Nanobody variants against a fungal ribosomal protein/NADH dehydrogenase domain

A proline, set in a helix right after a tyrosine, marked the site on the target, a fungal ribosomal protein/NADH dehydrogenase domain-containing protein. The site also took in several arginines and a neighboring strand.

Target sequence: MSTKYAFNKGLREVRFLFCQSSEQSAAVRSFITRAYPTMKRNNPSIPILIREAAGTQPKIYARYERGTEKSHSLEGLTDKQIEDTVTGLVQ

Starting nanobody (VHH) sequence: QLQLVESGGGLVQAGGSLRLSCTASGSILDGGWFRQGPGKEREFVAYISRSGTNTYYADSVKGRFTISRDNAKNTLYLQMNSLKSEDTAVYYCAALGRRGGNLYIVWGKGTRVTVSS

Folding the sequences together gives this model.
């Protein structure tokens, strides 16, 4: 089986911020629930943090070597669009 | 710590049905089911939001499986209809749990489903 969610060698940390209960974050929670186990299994040394932030716009942060960081809003995205966005940041 | 216990697995003929249950030791947020077939990696099957209003299914089970929940009983269900031999797997309950400002995924130990031809 090929390794889904194979992370870029320079990636050091991924953080997701979203509300645990809001309708606006439902797609993010769906993505996390279905994909996190595979992401963590395939990248055991890279921290993947799932932060609850009530009332906060859902967002992903990726931190790379040498302290470089990128982020992307997840607001308004579907589960599939979130997967595409995450893939673009972590691969 | 939140604990999940699956039940309802067993041997069933192709075309048959089974209903899996997953009882949690406390309140759970979003929930899901995963499975691991022989020689395969664990794969996603179904997701349900805390309120039960949002569901999402793997393509391989759409139209045949239904995830549901009973929050008063802290229980998730997976109704599996029109079972096929490729559905043979250990099925794992998963739930999103909360500790402080962080969310985490909790796993059950799994229940075995074998579909015979």
């Amino acid at each position: 089986m090929s390794t889904k969610y194979a992370f870029n060698k320079g990636l050091r940390e991924v953080r997701f911020l979203f509300c645990q209960s809001s309708e606006q974050s439902a797609a993010v929670r769906s993505f996390i629930t279905r994909a996190y186990p595979t992401m963590k299994r395939n990248n055991p040394s890279i921290p993947i943090l799932i932060r609850e932030a009530a009332g906060t716009q859902p967002k992903i942060y990726a931190r790379y070597e040498r302290g470089t960081e990128k982020s992307h809003s997840l607001e308004g995205l579907t589960d599939k669009q979130i997967e595409d966005t995450v893939t673009g940041l972590v691969q | 710590q939140l604990q999940l216990v699956e039940s309802g697995g067993g041997l069933v003929q192709a075309g048959g049905s089974l209903r899996l249950s997953c009882t949690a030791s406390g309140s759970i947020l979003d929930g899901g089911w995963f499975r691991q077939g022989p020689g395969k990696e664990r794969e996603f099957v179904a997701y349900i939001s805390r309120s039960g209003t949002n569901t999402y299914y793997a393509d391989s089970v759409k139209g045949r499986f239904t995830i549901s929940r009973d929050n008063a009983k802290n229980t998730l269900y997976l109704q599996m209809n029109s079972l096929k031999s490729e559905d043979t797997a250990v099925y794992y309950c998963a739930a999103l749990g909360r500790r402080g400002g962080n969310l985490y995924i909790v796993w059950g130990k799994g229940t075995r489903v074998t579909v015979s031809s």

All structures were predicted, and the effect of each change was inferred from them rather than measured. Numbering is sequential along each chain, not by an antibody scheme. Residues belong to the binder unless marked as the target's, and each mutant was built from and compared with the best design so far.

1. Tyr47 to Glu was predicted to be very unfavorable for binding. The ring had rested against target Arg29, Ser30 and Thr33, and the mutant could not be placed reliably. A carboxylate probably could not replace that broad packing surface, even near an arginine.

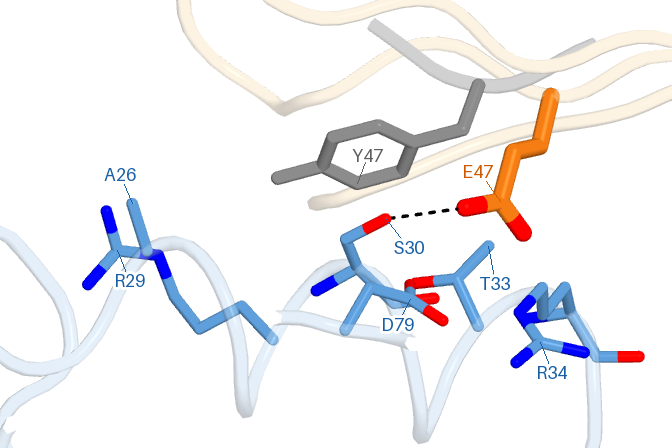
Tyr47 to Glu near target Arg29, Ser30 and Thr33, with the old side chain gray, the new one orange and target residues blue. Throughout, dashed lines are the polar contacts of just the one model drawn; only those that persist from model to model count as bonds in the text.

2. Asp30 to Gln with Arg98 to Ser had its predicted affinity flagged sharply down. The old residues had formed salt bridges with target Arg29 and Glu52, respectively. With both charges removed, no dependable pose emerged, though this mutant could not separate the two losses.

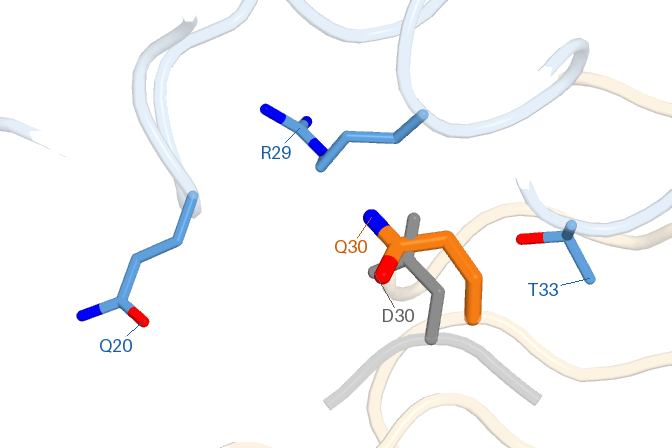
Asp30 to Gln near target Gln20, Arg29 and Thr33.

3. With Asp30 to Gln alone, binding was expected to be far poorer. The placement was again uncertain, although Arg98 remained. Glutamine is polar but neutral, which suggested that the charge pairing with target Arg29 mattered.

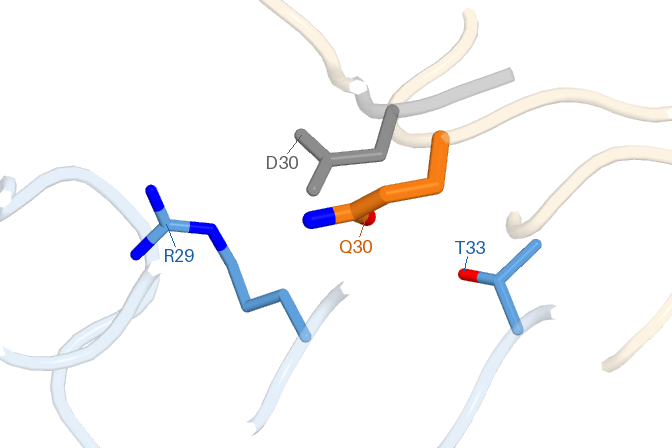
Asp30 to Gln beside target Arg29 and Thr33.

4. Gly31 to Ser with Asn54 to Ser was predicted to be neutral for binding. Position 31 still only grazed target Thr33, while position 54 lost faint contacts with target Glu23 and Ala26. Little interface was involved, and neither change was kept.

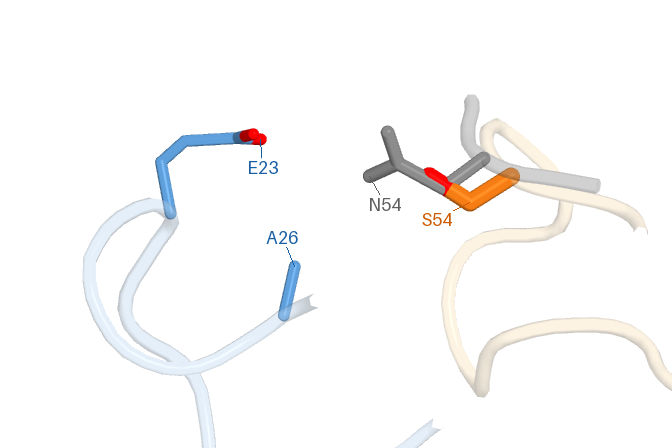
Asn54 to Ser near target Glu23 and Ala26.

5. Tyr47 to Lys had its computed affinity flagged far down. No trustworthy pose replaced the one with the ring against target Arg29, Ser30 and Thr33. Both charges had now fared badly here, pointing to the lost aromatic packing as a shared cause.

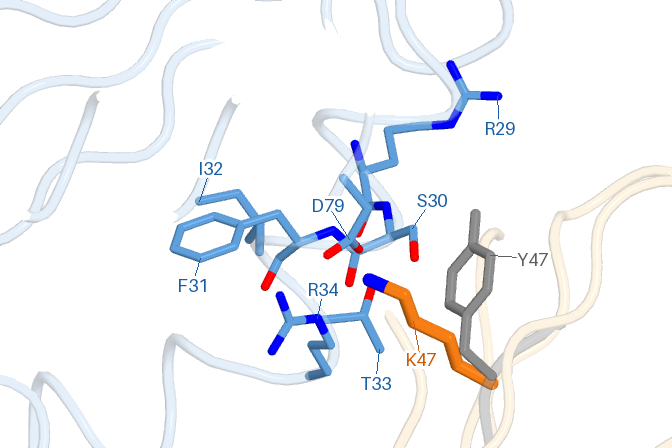
Tyr47 to Lys, laid onto the earlier design's pose, near target Arg29, Ser30 and Thr33.

6. With Gly31 to Ala and Ile105 to Phe, binding was expected to be better. Ala31 still only brushed target Thr33. Phe105 kept the isoleucine's contacts with target Tyr36 and Pro37 and added target Ile32 and Thr33. The larger ring plausibly covered the helix better, though this mutant isolated neither change. Both were carried forward.

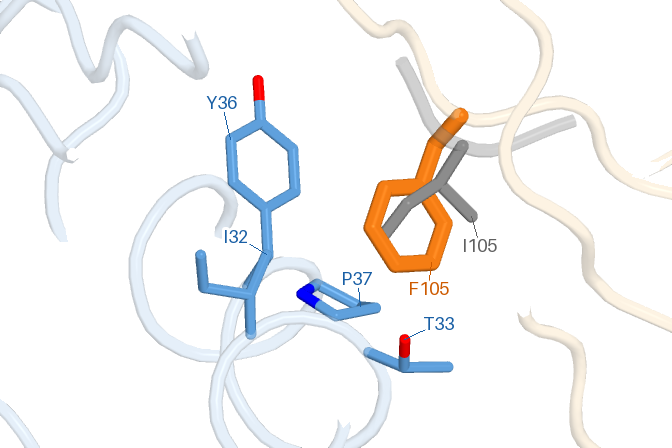
Ile105 to Phe among target Ile32, Thr33, Tyr36 and Pro37.

7. Asp30 to Ser was predicted to be unfavorable for binding. Packing and a salt bridge with target Arg29 gave way to a hydrogen bond with target Gln20, apparently an inadequate substitute for the ion pair.

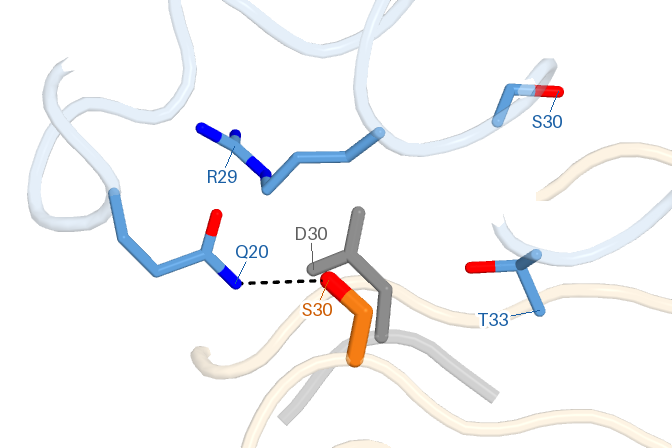
Asp30 to Ser near target Gln20 and Arg29.

8. Phe105 to Gln had its predicted affinity flagged down. Glutamine still lay against target Tyr36 and Pro37, but exchanged packing with target Ile32 and Thr33 for a hydrogen bond to the latter's backbone. This patch seemed to prefer a broad nonpolar partner.

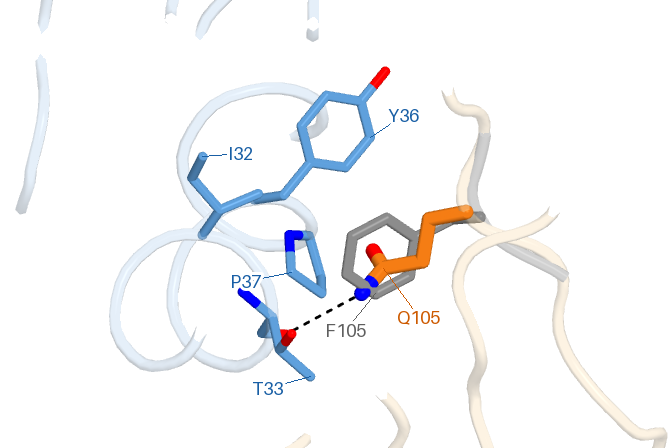
Phe105 to Gln near target Thr33, Tyr36 and Pro37.

9. With Ala31 to Thr, binding was expected to be better. Both residues made only glancing contact with target Thr33, so the contacts did not explain the gain. Thr31 joined Phe105 in the best design so far.

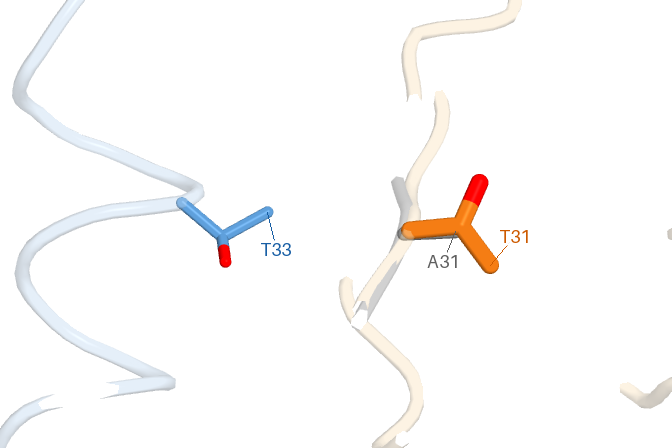
Ala31 to Thr beside target Thr33.

10. Tyr47 to Phe was predicted to be unfavorable for binding. The ring still met target Arg29, Ser30 and Thr33. Elsewhere, Arg98 gained packing with target Glu52, while Arg50 lost its salt bridge to that residue, its hydrogen bond to the target Gln20 backbone and its closeness to target Arg29. The hydroxyl may have helped indirectly, by positioning its neighbors.

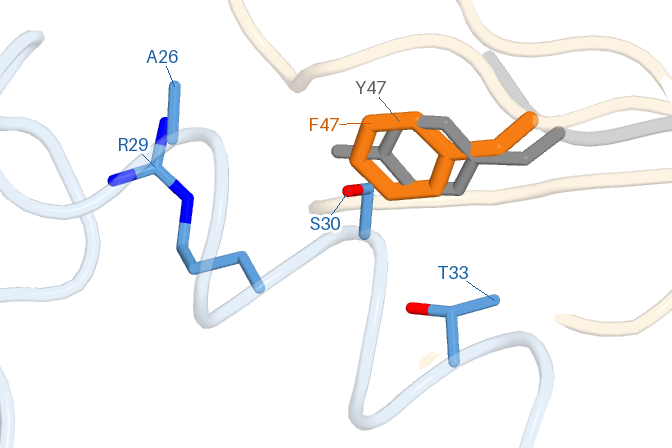
Tyr47 to Phe against target Arg29, Ser30 and Thr33.

11. Arg50 to Leu with Phe105 to Asp had its modelled affinity flagged steeply down. Arg50, despite sitting near like-charged target Arg29, had bonded to target Glu52 and the target Gln20 backbone. Phe105 had covered target Thr33, Tyr36 and Pro37. The mutant had no convincing placement, perhaps because it both removed an ion pair and offered a charge to a largely nonpolar patch.

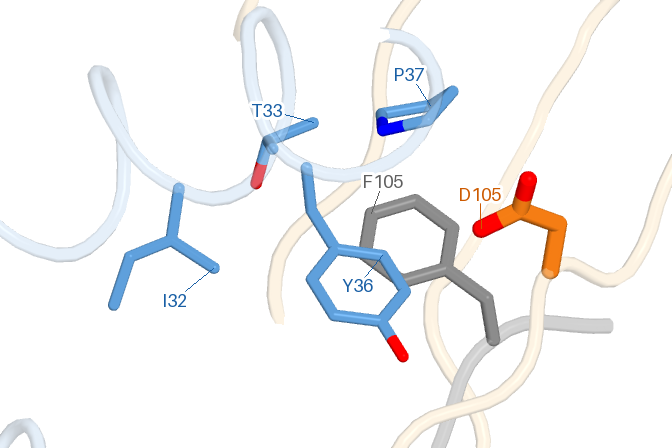
Phe105 to Asp near target Thr33, Tyr36 and Pro37.

12. With Arg50 to Glu and Phe105 to His, binding was expected to be poorer. Glu50 hydrogen-bonded to target Gln20 but could not pair with target Glu52. His105 held target Tyr36 and Pro37 but not Thr33, and other contacts around target Gln20 were reshuffled. Either change could have been responsible.

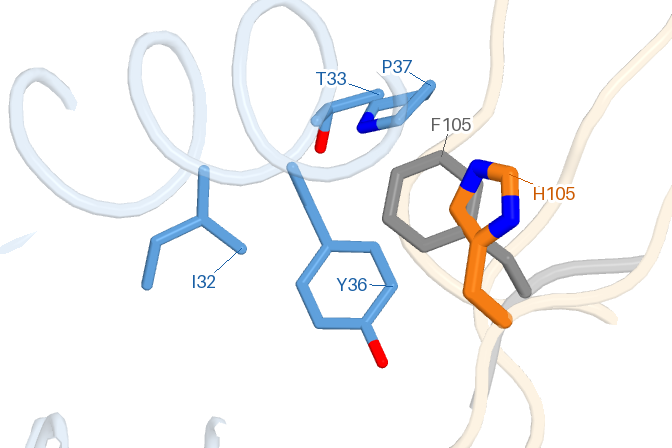
Phe105 to His near target Thr33, Tyr36 and Pro37.

13. Leu96 to Phe was predicted to be favorable for binding. Leucine had scarcely reached target Thr33 and Ile50, whereas the ring settled against target Ile32, Thr33 and Tyr36. Filling that space apparently outweighed the loss of hydrogen bonds from Arg50 and Arg98 to target Gln20, and of Leu103 packing with target Phe18. Phe96 was carried forward.

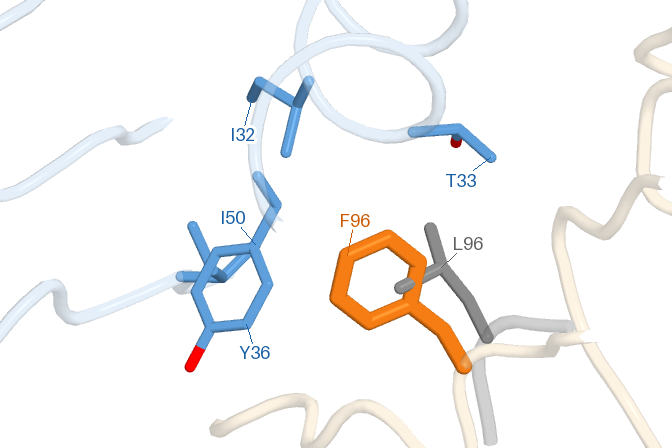
Leu96 to Phe among target Ile32, Thr33, Tyr36 and Ile50.

14. Gly101 to His had its predicted affinity flagged flat. The backbone-to-backbone hydrogen bond with target Glu52 survived, and histidine added another bond to that backbone. Elsewhere, Glu41 lost contact with target Ser2, and Arg50 stopped packing against target Gln20. Gains and losses may have cancelled, and Gly101 stayed.

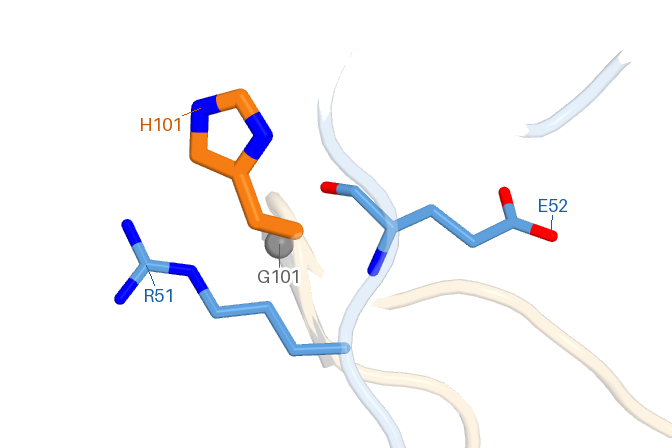
Gly101 to His beside target Arg51 and Glu52.

15. With Phe96 to Leu and Phe105 to Met, binding was expected to be poorer. Leu96 merely skimmed target Thr33, and Asn102 lost its hydrogen bond to target Arg51. Met105 kept target Tyr36 and Pro37 and added Thr33. The result fitted the earlier advantage of Phe96, although methionine may also have contributed.

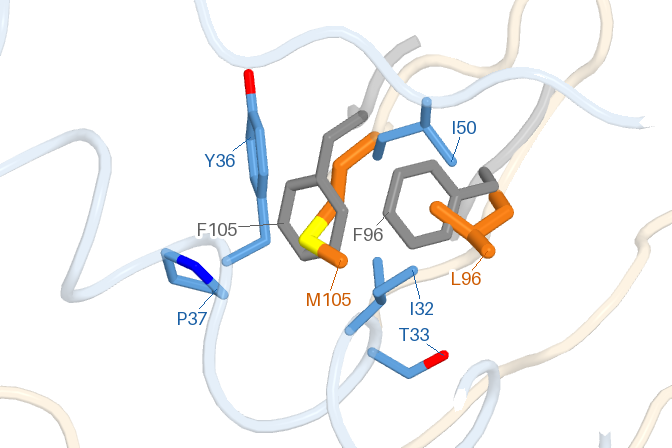
Phe96 to Leu and Phe105 to Met near target Ile32, Thr33, Tyr36 and Pro37.

16. Asp30 to Trp with Asn102 to Tyr was predicted to be very unfavorable for binding. Trp30 spread over target Phe18, Gln20, Arg29 and Thr33, hydrogen-bonding to the last, but the salt bridge was gone. Tyr102 traded a hydrogen bond to target Arg51 for packing with target Leu49 and Arg51. Arg50 also lost its bridge to target Glu52, and Phe96 its contact with target Thr33. Added bulk seemingly could not replace matched polar pairs.

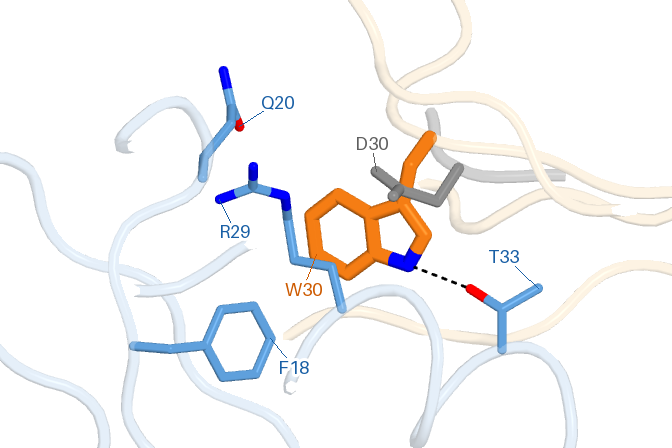
Asp30 to Trp among target Phe18, Gln20, Arg29 and Thr33.

17. Leu103 to Tyr had its computed affinity flagged down. Tyrosine kept the backbone bond to target Ile50 and the packing with target Ile50 and Glu52, and also reached target Phe18. Arg98 gained a hydrogen bond to target Gln20, but Arg50 lost its salt bridge with target Glu52, possibly the greater cost.

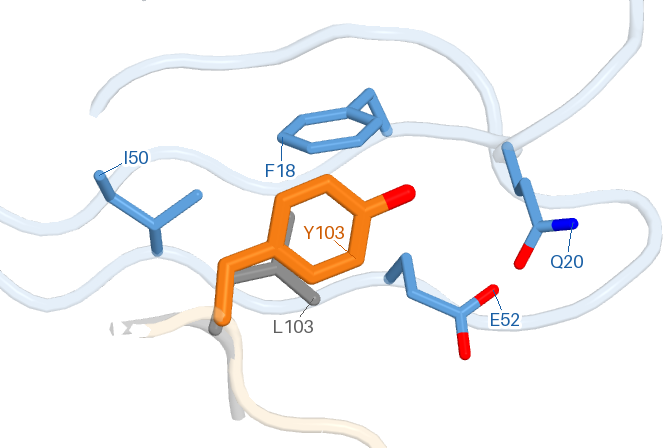
Leu103 to Tyr near target Phe18, Ile50 and Glu52.

18. With Phe105 to Ile, binding was expected to be poorer. Both side chains met target Tyr36 and Pro37, though Glu41 lost its packing with target Ser2. This reversal isolated the advantage of Phe105, whose flat ring may fit the tyrosine and proline better than a branched chain.

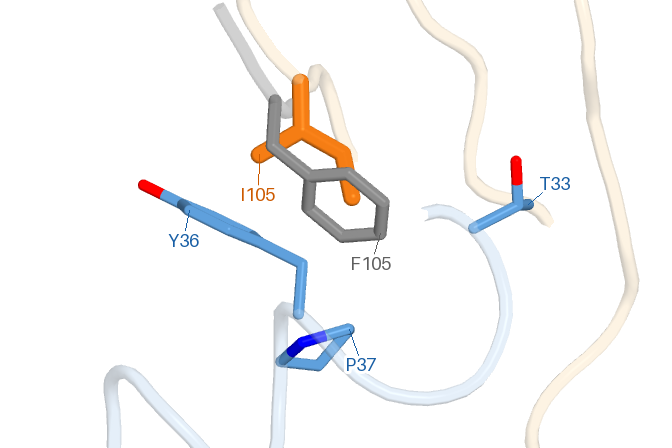
Phe105 to Ile near target Thr33, Tyr36 and Pro37.

19. Tyr56 to Glu with Gly101 to Trp was predicted to be neutral for binding. Glu56 replaced packing against target Arg34 with a salt bridge and hydrogen-bonded to target Ser30, gains perhaps offset by nearby, like-charged target Asp79. Trp101 preserved the backbone bond to target Glu52. Neither change was kept.

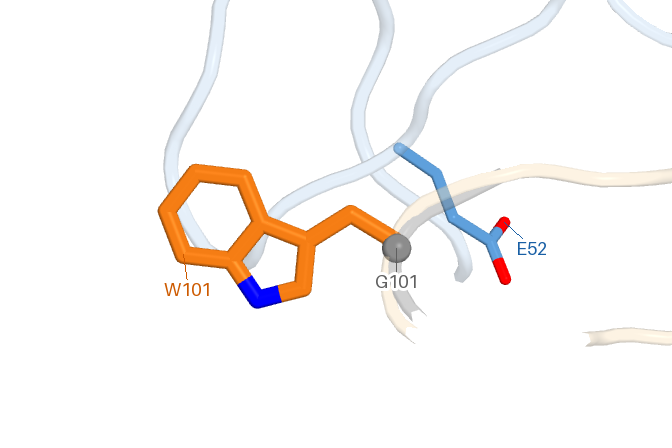
Gly101 to Trp beside target Glu52.

The best design overall was mutant 13, carrying Gly31 to Thr, Leu96 to Phe and Ile105 to Phe. Its predicted binding was far better than the start's, and its interface was modelled with moderate confidence.

Final sequence: QLQLVESGGGLVQAGGSLRLSCTASGSILDTGWFRQGPGKEREFVAYISRSGTNTYYADSVKGRFTISRDNAKNTLYLQMNSLKSEDTAVYYCAAFGRRGGNLYFVWGKGTRVTVSS

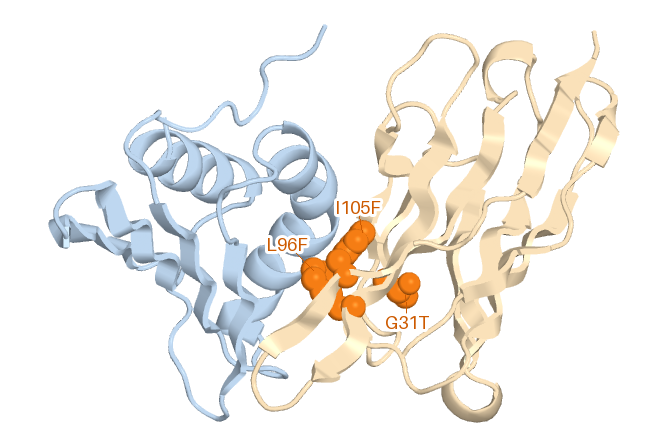
The final complex, with the target pale blue, the binder pale orange and side chains that differ from the start as orange spheres.

The predictions favored aromatic cover of the target's helical face: Phe96 against target Ile32, Thr33 and Tyr36, Phe105 against target Tyr36 and Pro37, and Tyr47, hydroxyl included, against target Ser30 and Thr33. They also favored an acidic Asp30 paired with target Arg29 and, for unclear reasons, threonine at 31. Arg50 and Arg98 opposite target Glu52, and Asn102 opposite target Arg51, appeared worth keeping, although none was changed alone.

Along the target strand, positions 101 and 103 bonded through their backbones. Position 101 tolerated large side chains, while 103 did better with leucine than tyrosine. The changes to avoid, by these predictions, were a charge at 47, a neutral residue at 30, leucine at 96, polar or aliphatic replacements at 105, and extra bulk gained at the expense of a salt bridge.